The binder covers a patch of a bacterial SnoaL-like domain-containing protein where an alanine-rich stretch of helix meets neighbouring strands and loops. This surface offers phenylalanine and proline rings, several acidic side chains and a lysine.

The target sequence is: MSLALPHAISDYFAISNGADIANVKHCFTADAVVTDEGKTHKGHAAIEAWQRAAQAAFDYSVEPVQFLTEGHRVTVTSNVVGNFPGSPIVLKHAFDLVGDKINTLEII

The starting binder is a 123-residue nanobody: QVQLQESGGGLVQAGGSLRLSCTTSGFDLSNVVISWFRQAPGEEREFVGAILTRFGSTDYADSVKGRFTISRDNAKNTFYLQMNSLKTEDTAVYYCAAIRNGYSTYAKDYDYWGQGTQVTVSS

In silico complex, binder last:
């Protein structure tokens, strides 16, 4: 079953699965913040570097399987499969949207 | 400079439990695999288990699955190996090791090593 995710979030998962990282500027606000592993990455350049580093470390794919919307907050549950210990795993992404773009992303 | 330091080894009776610690310093732990290996006298280093820092996901050798658990502390710079239901065949020097940008169960692929801590399981 395909999910009807907001376009910016769907585009983010496409980037996570190998689409052009330069598309970060199209789905994230200019002042967007990603929080992962207790570290923050602010702005398009930092978010691109963060995503590029993760993809260089491991081959993996991310499949969204469900989501919950509460106001401007969208929490997506995904299956992540790859060449890392313990694969496959379930991972959650918590997005806050401003307009049609992602303003914050926290990976839980 | 990257450093790994094991602690917590000792003598324990079979059926007992012991927790080893691996304290890390000197590098960014993003996208790193931390693994435990062990070496009995006259043997090669044997993979015990691993944790990926990014996802917190773990993997274990069949010989320890269900008995050993790897975890990470809230400060994110110490990793634990909880060893339960210990057997005499678990007697070995235990090493923590780290690899960046990949995963392997082969000791030769790991870039950073601790000095090891002795675990002795008596009958």

All structures and outcomes here are computed predictions, and none comes from an assay. Residues are numbered sequentially along each chain, not by an antibody scheme, and belong to the binder unless called the target's. Each mutant is made from the best design so far, the parent sequence, and its replacements carry forward only if it is predicted to bind better.

## Mutant 1

Problem: Does Ser30→Arg/Leu52→Val bind better or worse than the parent sequence?

Solution: Neither; predicted binding is about the same, so the parent stays. In CDR1, Arg30 trades serine's hydrogen bond to target Lys39 for packing against target Glu37 and Lys39, which brings like charges together. In CDR2, the smaller Val52 still reaches target Phe58, Phe84 and Pro85. Gains and costs may cancel.

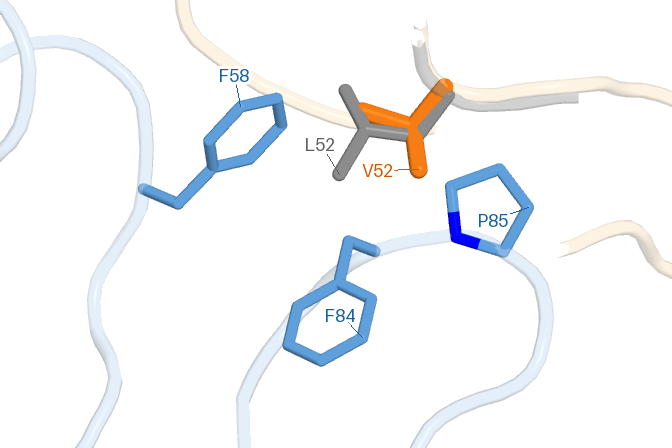
Leu52→Val is shown beside target Phe58, Phe84 and Pro85, with the old side chain gray, the new one orange and target residues blue. Here and below, any dashes link polar atoms that lie close in one sampled model; the text goes by what most predictions agree on, which may be fewer bonds.

## Mutant 2

Problem: Is Val33→Trp/Arg54→Trp harmful or helpful?

Solution: Very harmful, the prediction suggests. In the parent, Val33 rests against target Phe58 and Pro85, while Arg54 forms a salt bridge with target Asp36. The mutant cannot be placed reliably on the target. Added bulk, lost charge or both could be responsible.

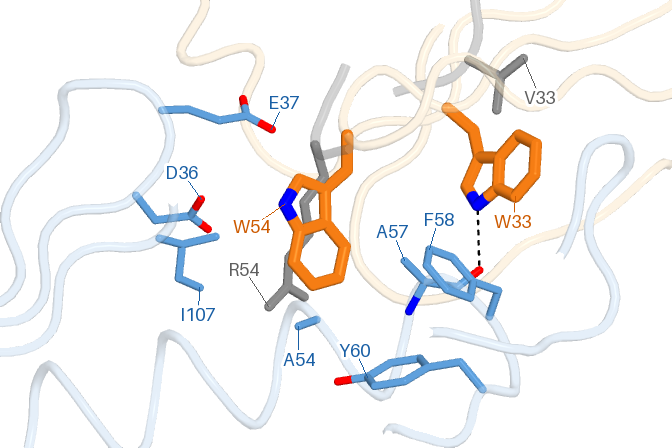
Arg54→Trp and Val33→Trp are shown with target Asp36, Glu37, Ala54 and Phe58.

## Mutant 3

Problem: Can you tell whether Arg54→Met/Thr58→Gln improves or worsens binding?

Solution: It greatly worsens predicted binding. Methionine is long but uncharged, so it cannot keep the salt bridge to target Asp36. Thr58 bonds to target Gly86 through its backbone, which glutamine could in principle do too. Suspicion therefore falls on position 54, but there is no dependable model of the complex to check.

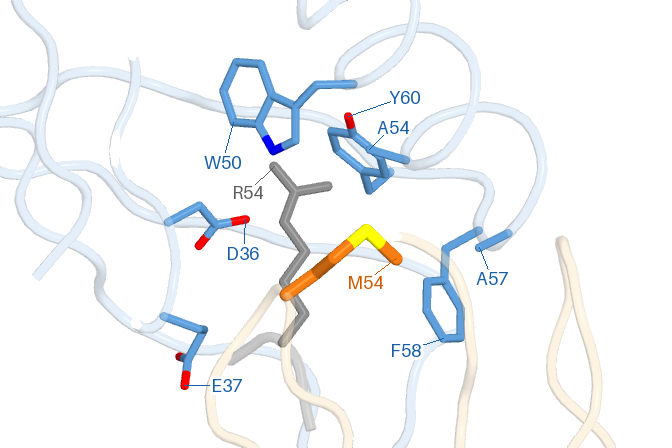
Arg54→Met is shown with target Asp36, Glu37, Trp50 and Ala54.

## Mutant 4

Problem: Label Ser30→Trp as a gain, a loss or neutral for binding.

Solution: A predicted gain, and this mutant becomes the parent sequence. Where serine makes a hydrogen bond to target Lys39, the broad indole ring lies against target Glu37, Lys39, Trp50, Ala53 and Ala54. Covering this surface between strand and helix plausibly outweighs losing both that bond and the contacts of binder Phe55 with target Val80 and Phe84.

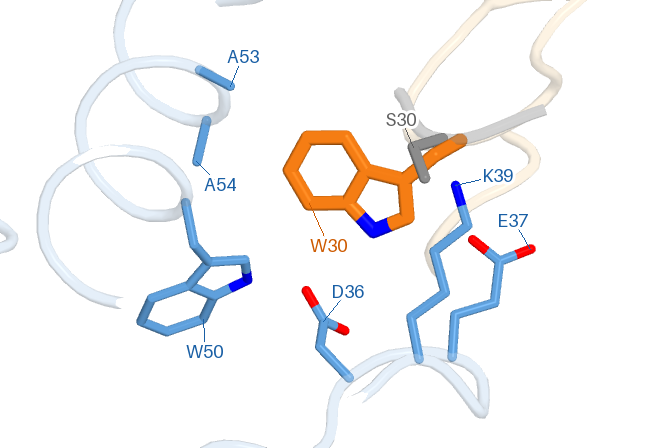
Ser30→Trp is shown with target Glu37, Lys39, Trp50, Ala53 and Ala54.

## Mutant 5

Problem: You are deciding whether to order Trp30→Asp/Asn101→Arg. Does it bind better or worse than the parent sequence?

Solution: Better; predicted binding improves, and both replacements carry forward. Asp30 gives up tryptophan's broad packing for a salt bridge with target Lys39. In CDR3, Asn101 only grazes target Ala56 and Ala57. Arg101 instead hydrogen-bonds to the backbone of target Gln55 and Ala56, lies along target Ala57 and Phe58, and forms a salt bridge with target Asp59.

Each new charge thus meets an opposite one, and arginine suits the exposed carbonyls typical of a helix end. This seems to outweigh losses elsewhere, including the salt bridge from binder Asp28 to target Lys39. Neither replacement can be credited alone.

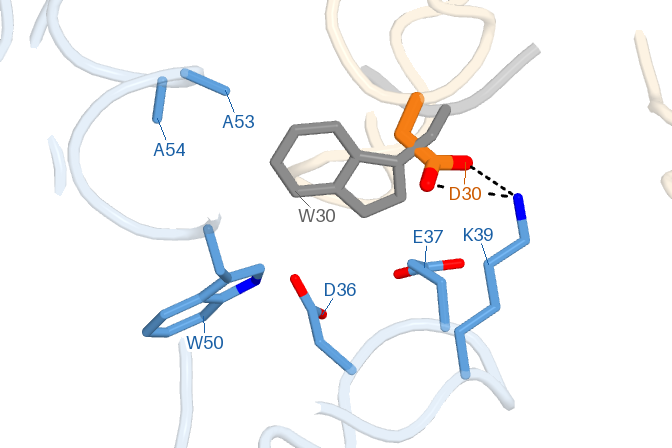
Trp30→Asp is shown with target Glu37, Lys39, Trp50 and Ala53.

## Mutant 6

Problem: Is Thr53→Arg/Tyr103→Ile harmful or helpful?

Solution: Harmful, apparently, and by a large predicted margin. In the parent, Thr53 touches target Glu37, and Tyr103 lies against target Phe84 and Pro85. Arginine might seem a match for the glutamate, yet no trustworthy bound arrangement emerges. It may not fit, or isoleucine may be a poor substitute for a flat ring.

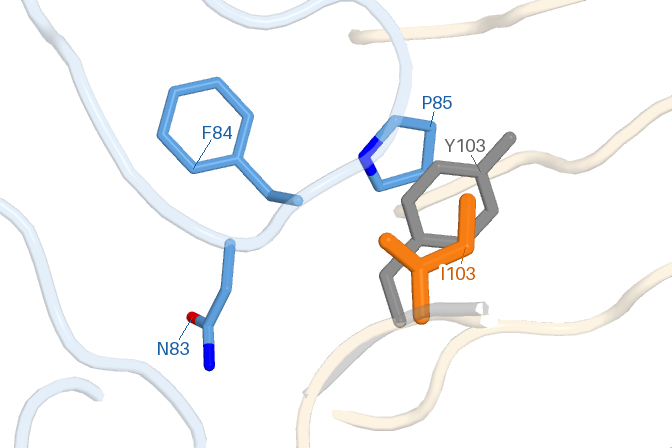
Tyr103→Ile is shown with target Asn83, Phe84 and Pro85.

## Mutant 7

Problem: Does Asn31→Val/Ala50→Arg improve or worsen binding?

Solution: It worsens predicted binding sharply. The parent's Asn31 touches target Ala53, and its small Ala50 sits against target Pro85. A long, charged arginine may be hard to accommodate beside that proline, but the mutant's placement is too uncertain to show it.

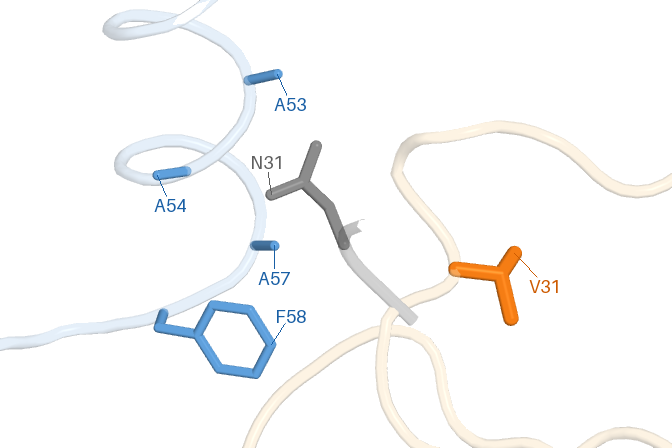
Asn31→Val, laid onto the parent's pose, is shown with target Ala53, Ala54, Ala57 and Phe58.

## Mutant 8

Problem: Label Gly102→Tyr as a gain, a loss or neutral.

Solution: A large predicted loss. Gly102 makes a backbone-to-backbone hydrogen bond with target Ala57. Tyr102 loses it and only brushes target Phe58 and Asn83. Having no side chain, glycine probably allows a close approach or a backbone shape that tyrosine cannot match.

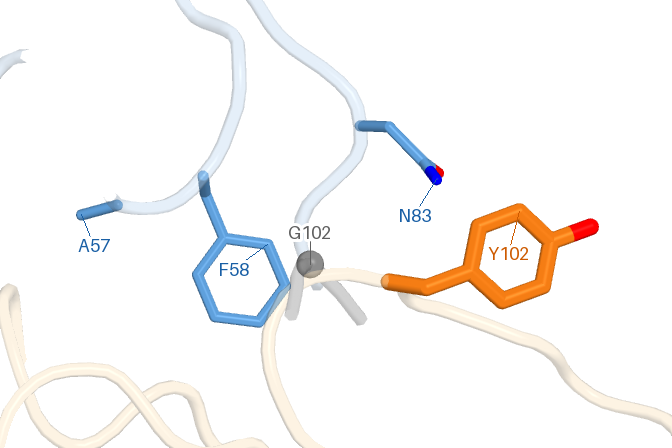
Gly102→Tyr is shown with target Ala57, Phe58 and Asn83.

## Mutant 9

Problem: Does Thr53→Lys/Arg101→Asn bind better or worse than the parent sequence?

Solution: Worse; predicted binding drops steeply. Restoring Asn101 removes the arginine that pairs with target Asp59 and bonds to the helix backbone, while lysine replaces the threonine touching target Glu37. The result fits a useful role for Arg101, but the complex is not modelled reliably, and Lys53 may share the blame.

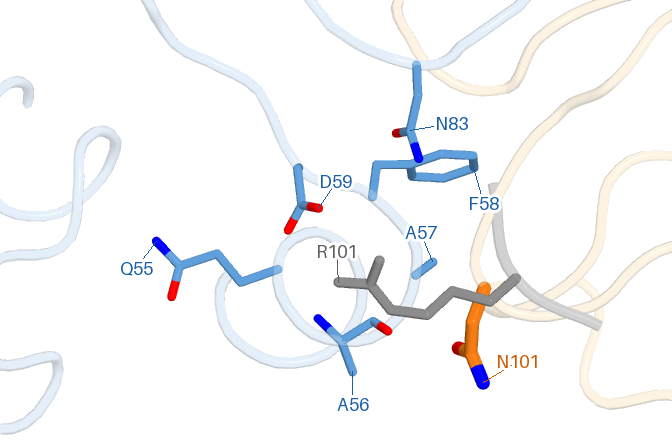
Arg101→Asn, laid onto the parent's pose, is shown with target Gln55, Ala56, Phe58 and Asp59.

## Mutant 10

Problem: Is Ala50→Ile/Leu52→Tyr harmful or helpful?

Solution: Strongly harmful, as computed. Both larger residues keep the old partners: target Pro85 for Ile50, and target Phe58, Phe84 and Pro85 for Tyr52. Elsewhere, Asp28 regains its salt bridge to target Lys39, but Arg101 loses its bond to target Gln55, and binder Asp59 leaves target Pro85. Extra bulk may shift the binder, though the contacts do not explain so large a drop.

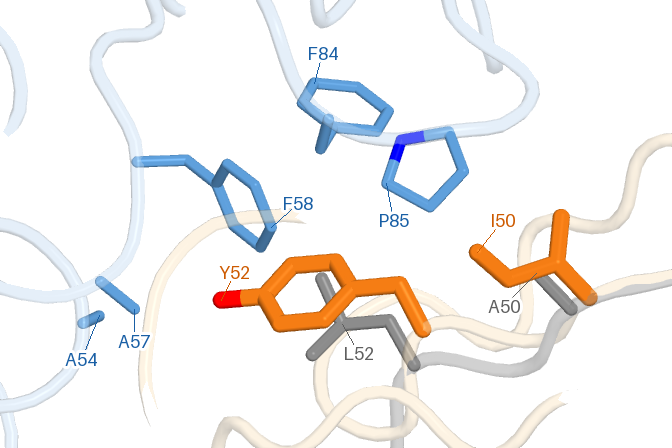
Leu52→Tyr and Ala50→Ile are shown with target Phe58, Phe84 and Pro85.

## Mutant 11

Problem: Can you tell whether Ala50→Val/Arg54→Lys improves or worsens binding?

Solution: It worsens modelled binding greatly. Val50 fails to hold alanine's contact with target Pro85, which Val33 also loses. Lys54 keeps the salt bridge to target Asp36 and touches target Phe58, but lacks arginine's packing and backbone hydrogen bond at target Trp50. Keeping the charge is not enough in this pair, although either replacement could cause the drop.

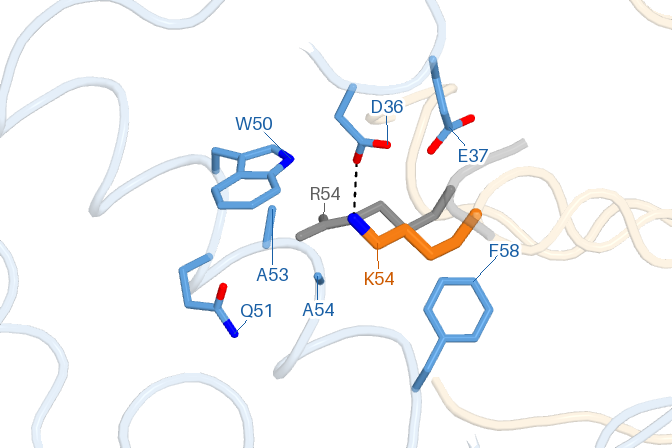
Arg54→Lys is shown with target Asp36, Trp50, Ala54 and Phe58.

## Mutant 12

Problem: Label Asn31→Tyr/Tyr103→His as a gain, a loss or neutral.

Solution: A large computed loss. Tyr31 extends asparagine's contact with target Ala53 to target Ala54 and Ala57. His103 stays against target Phe84 and Pro85 and adds a backbone hydrogen bond with target Asn83. These local gains do not explain the outcome. The cost may lie elsewhere, since Arg54 loses its hold on target Trp50.

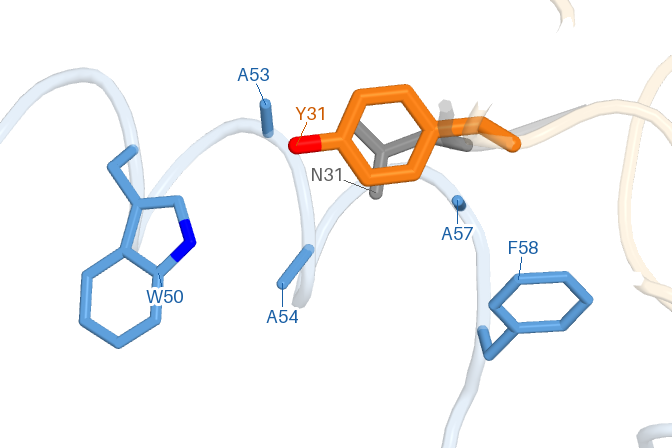
Asn31→Tyr is shown with target Trp50, Ala53, Ala54 and Ala57.

## Mutant 13

Problem: You are considering ordering Ile51→Phe/Leu52→Tyr. Does it bind better or worse than the parent sequence?

Solution: Worse; expected binding falls a long way. Position 51 hardly reaches target Pro85 before or after, and Tyr52 keeps leucine's partners. Arg54 exchanges its hydrogen bond to target Trp50 for one to target Tyr60. The new rings may distort CDR2, but their own contacts offer no clear explanation.

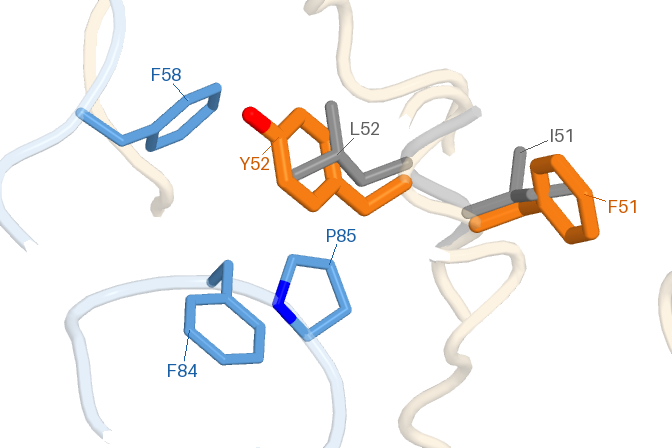
Leu52→Tyr and Ile51→Phe are shown with target Phe58, Phe84 and Pro85.

## Mutant 14

Problem: Is Gly102→Glu harmful or helpful?

Solution: Very harmful, by prediction. The backbone hydrogen bond with target Ala57 disappears, and glutamate merely skims target Phe58 and Asn83. An acidic side chain and an aromatic one fail in the same way, which suggests that the trouble is the loss of glycine itself.

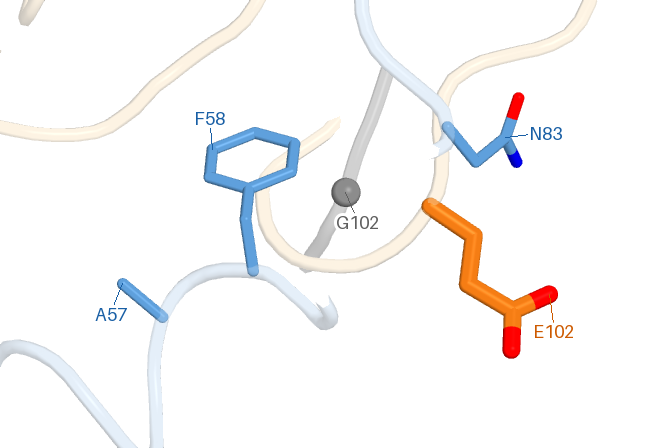
Gly102→Glu is shown with target Ala57, Phe58 and Asn83.

## Mutant 15

Problem: Does Asp30→Ser/Leu52→Phe improve or worsen binding?

Solution: It worsens predicted binding severely. Ser30 loses the salt bridge to target Lys39 and finds no lasting partner. Phe52 meets the same target rings as leucine, while Arg54 loses its hydrogen bond to target Trp50. Lost charge pairing and crowding in CDR2 are both plausible causes.

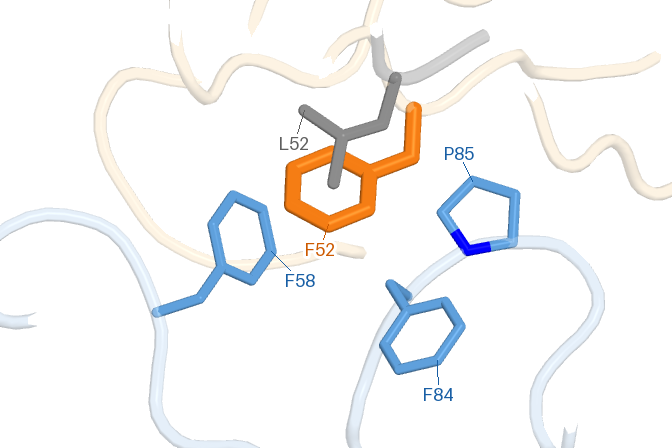
Leu52→Phe is shown with target Phe58, Phe84 and Pro85.

## Mutant 16

Problem: Label Ser57→Trp/Thr58→Met as a gain, a loss or neutral.

Solution: A large predicted loss. In the parent, Ser57 hydrogen-bonds to the backbone of target Pro85 and touches target Ile89, whereas Thr58 makes only glancing contact. Exchanging a small hydroxyl side chain for an indole seems the likelier problem, but the mutant has no convincing bound model to confirm this.

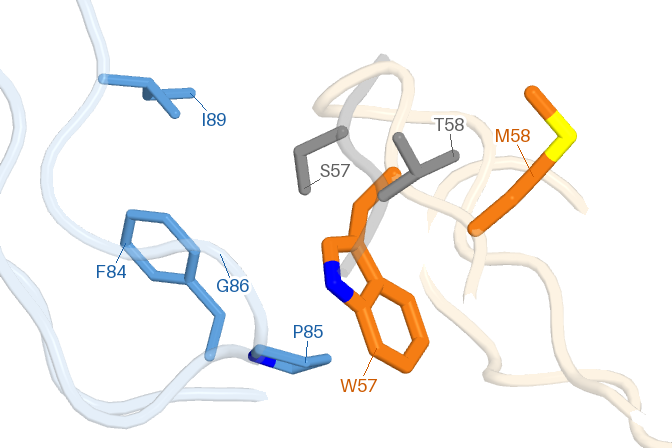
Ser57→Trp and Thr58→Met are shown with target Phe84, Pro85, Gly86 and Ile89.

## Mutant 17

Problem: Does the binder's Asp59→Asn mutant bind better or worse than the parent sequence?

Solution: Neither; it is predicted to be about the same, and the parent stays. Asparagine rests against target Pro85 as aspartate does, and Tyr103 picks up a contact with target Asn83. The two side chains have similar shapes, so the negative charge appears dispensable here.

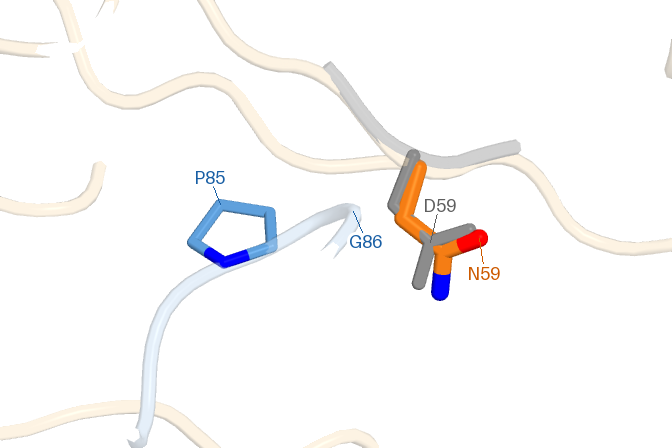
Asp59→Asn is shown with target Pro85 and Gly86.

## Mutant 18

Problem: Is Arg54→Lys/Ser57→Phe harmful or helpful?

Solution: Harmful, apparently, with a large predicted drop. Lysine keeps a charge suited to target Asp36 but lacks arginine's broad hydrogen-bonding group. Phenylalanine has no hydroxyl to offer the backbone of target Pro85. Either could matter, and the mutant's position on the target remains unresolved.

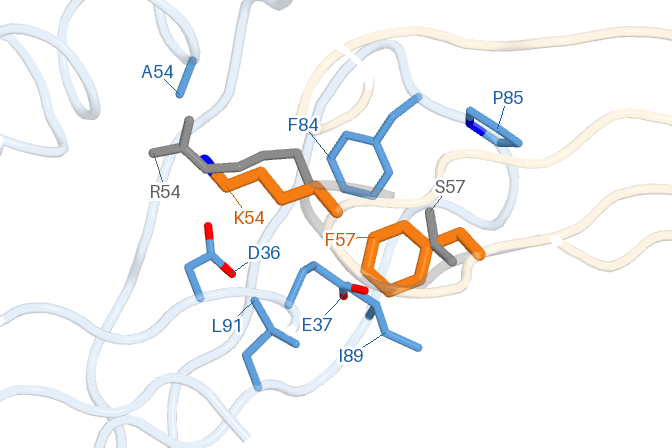
Arg54→Lys and Ser57→Phe are shown with target Asp36, Phe84, Pro85 and Ile89.

## The resulting design

The best design overall is mutant 5, which differs from the start by Ser30→Asp/Asn101→Arg. It is predicted to bind far better than the starting nanobody, and its interface is modelled with moderate confidence.

Its sequence is: QVQLQESGGGLVQAGGSLRLSCTTSGFDLDNVVISWFRQAPGEEREFVGAILTRFGSTDYADSVKGRFTISRDNAKNTFYLQMNSLKTEDTAVYYCAAIRRGYSTYAKDYDYWGQGTQVTVSS

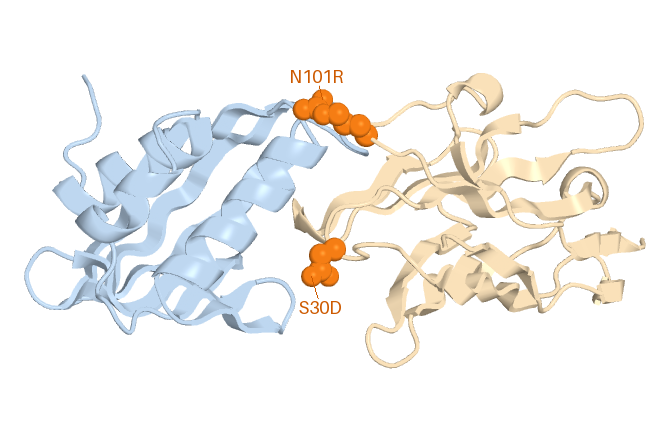
The whole final complex is shown with the target pale blue, the binder pale orange and the changed side chains, Asp30 and Arg101, as orange spheres.

The predictions favor a binder that covers target Phe58, Phe84 and Pro85 with compact nonpolar side chains at positions 33, 50 and 52, joined by Tyr103. Phe55, never replaced, covers the adjoining hydrophobic patch around target Val80, Ile89 and Leu91. Around this core they favor matched charges: Asp30 with target Lys39, Arg54 with target Asp36, and Arg101 with target Asp59. Small residues supply hydrogen bonds to the backbone, Ser57 to target Pro85 and Gly102 to target Ala57. Position 30 also accepts tryptophan's broad packing, and binder position 59 accepts a neutral amide.

The clearest thing to avoid is replacing Gly102. The predictions also disfavor replacing Arg54, enlarging Ala50, placing aromatic rings at 52 or 57, and putting long positive side chains at 53, although these warnings all rest on paired replacements.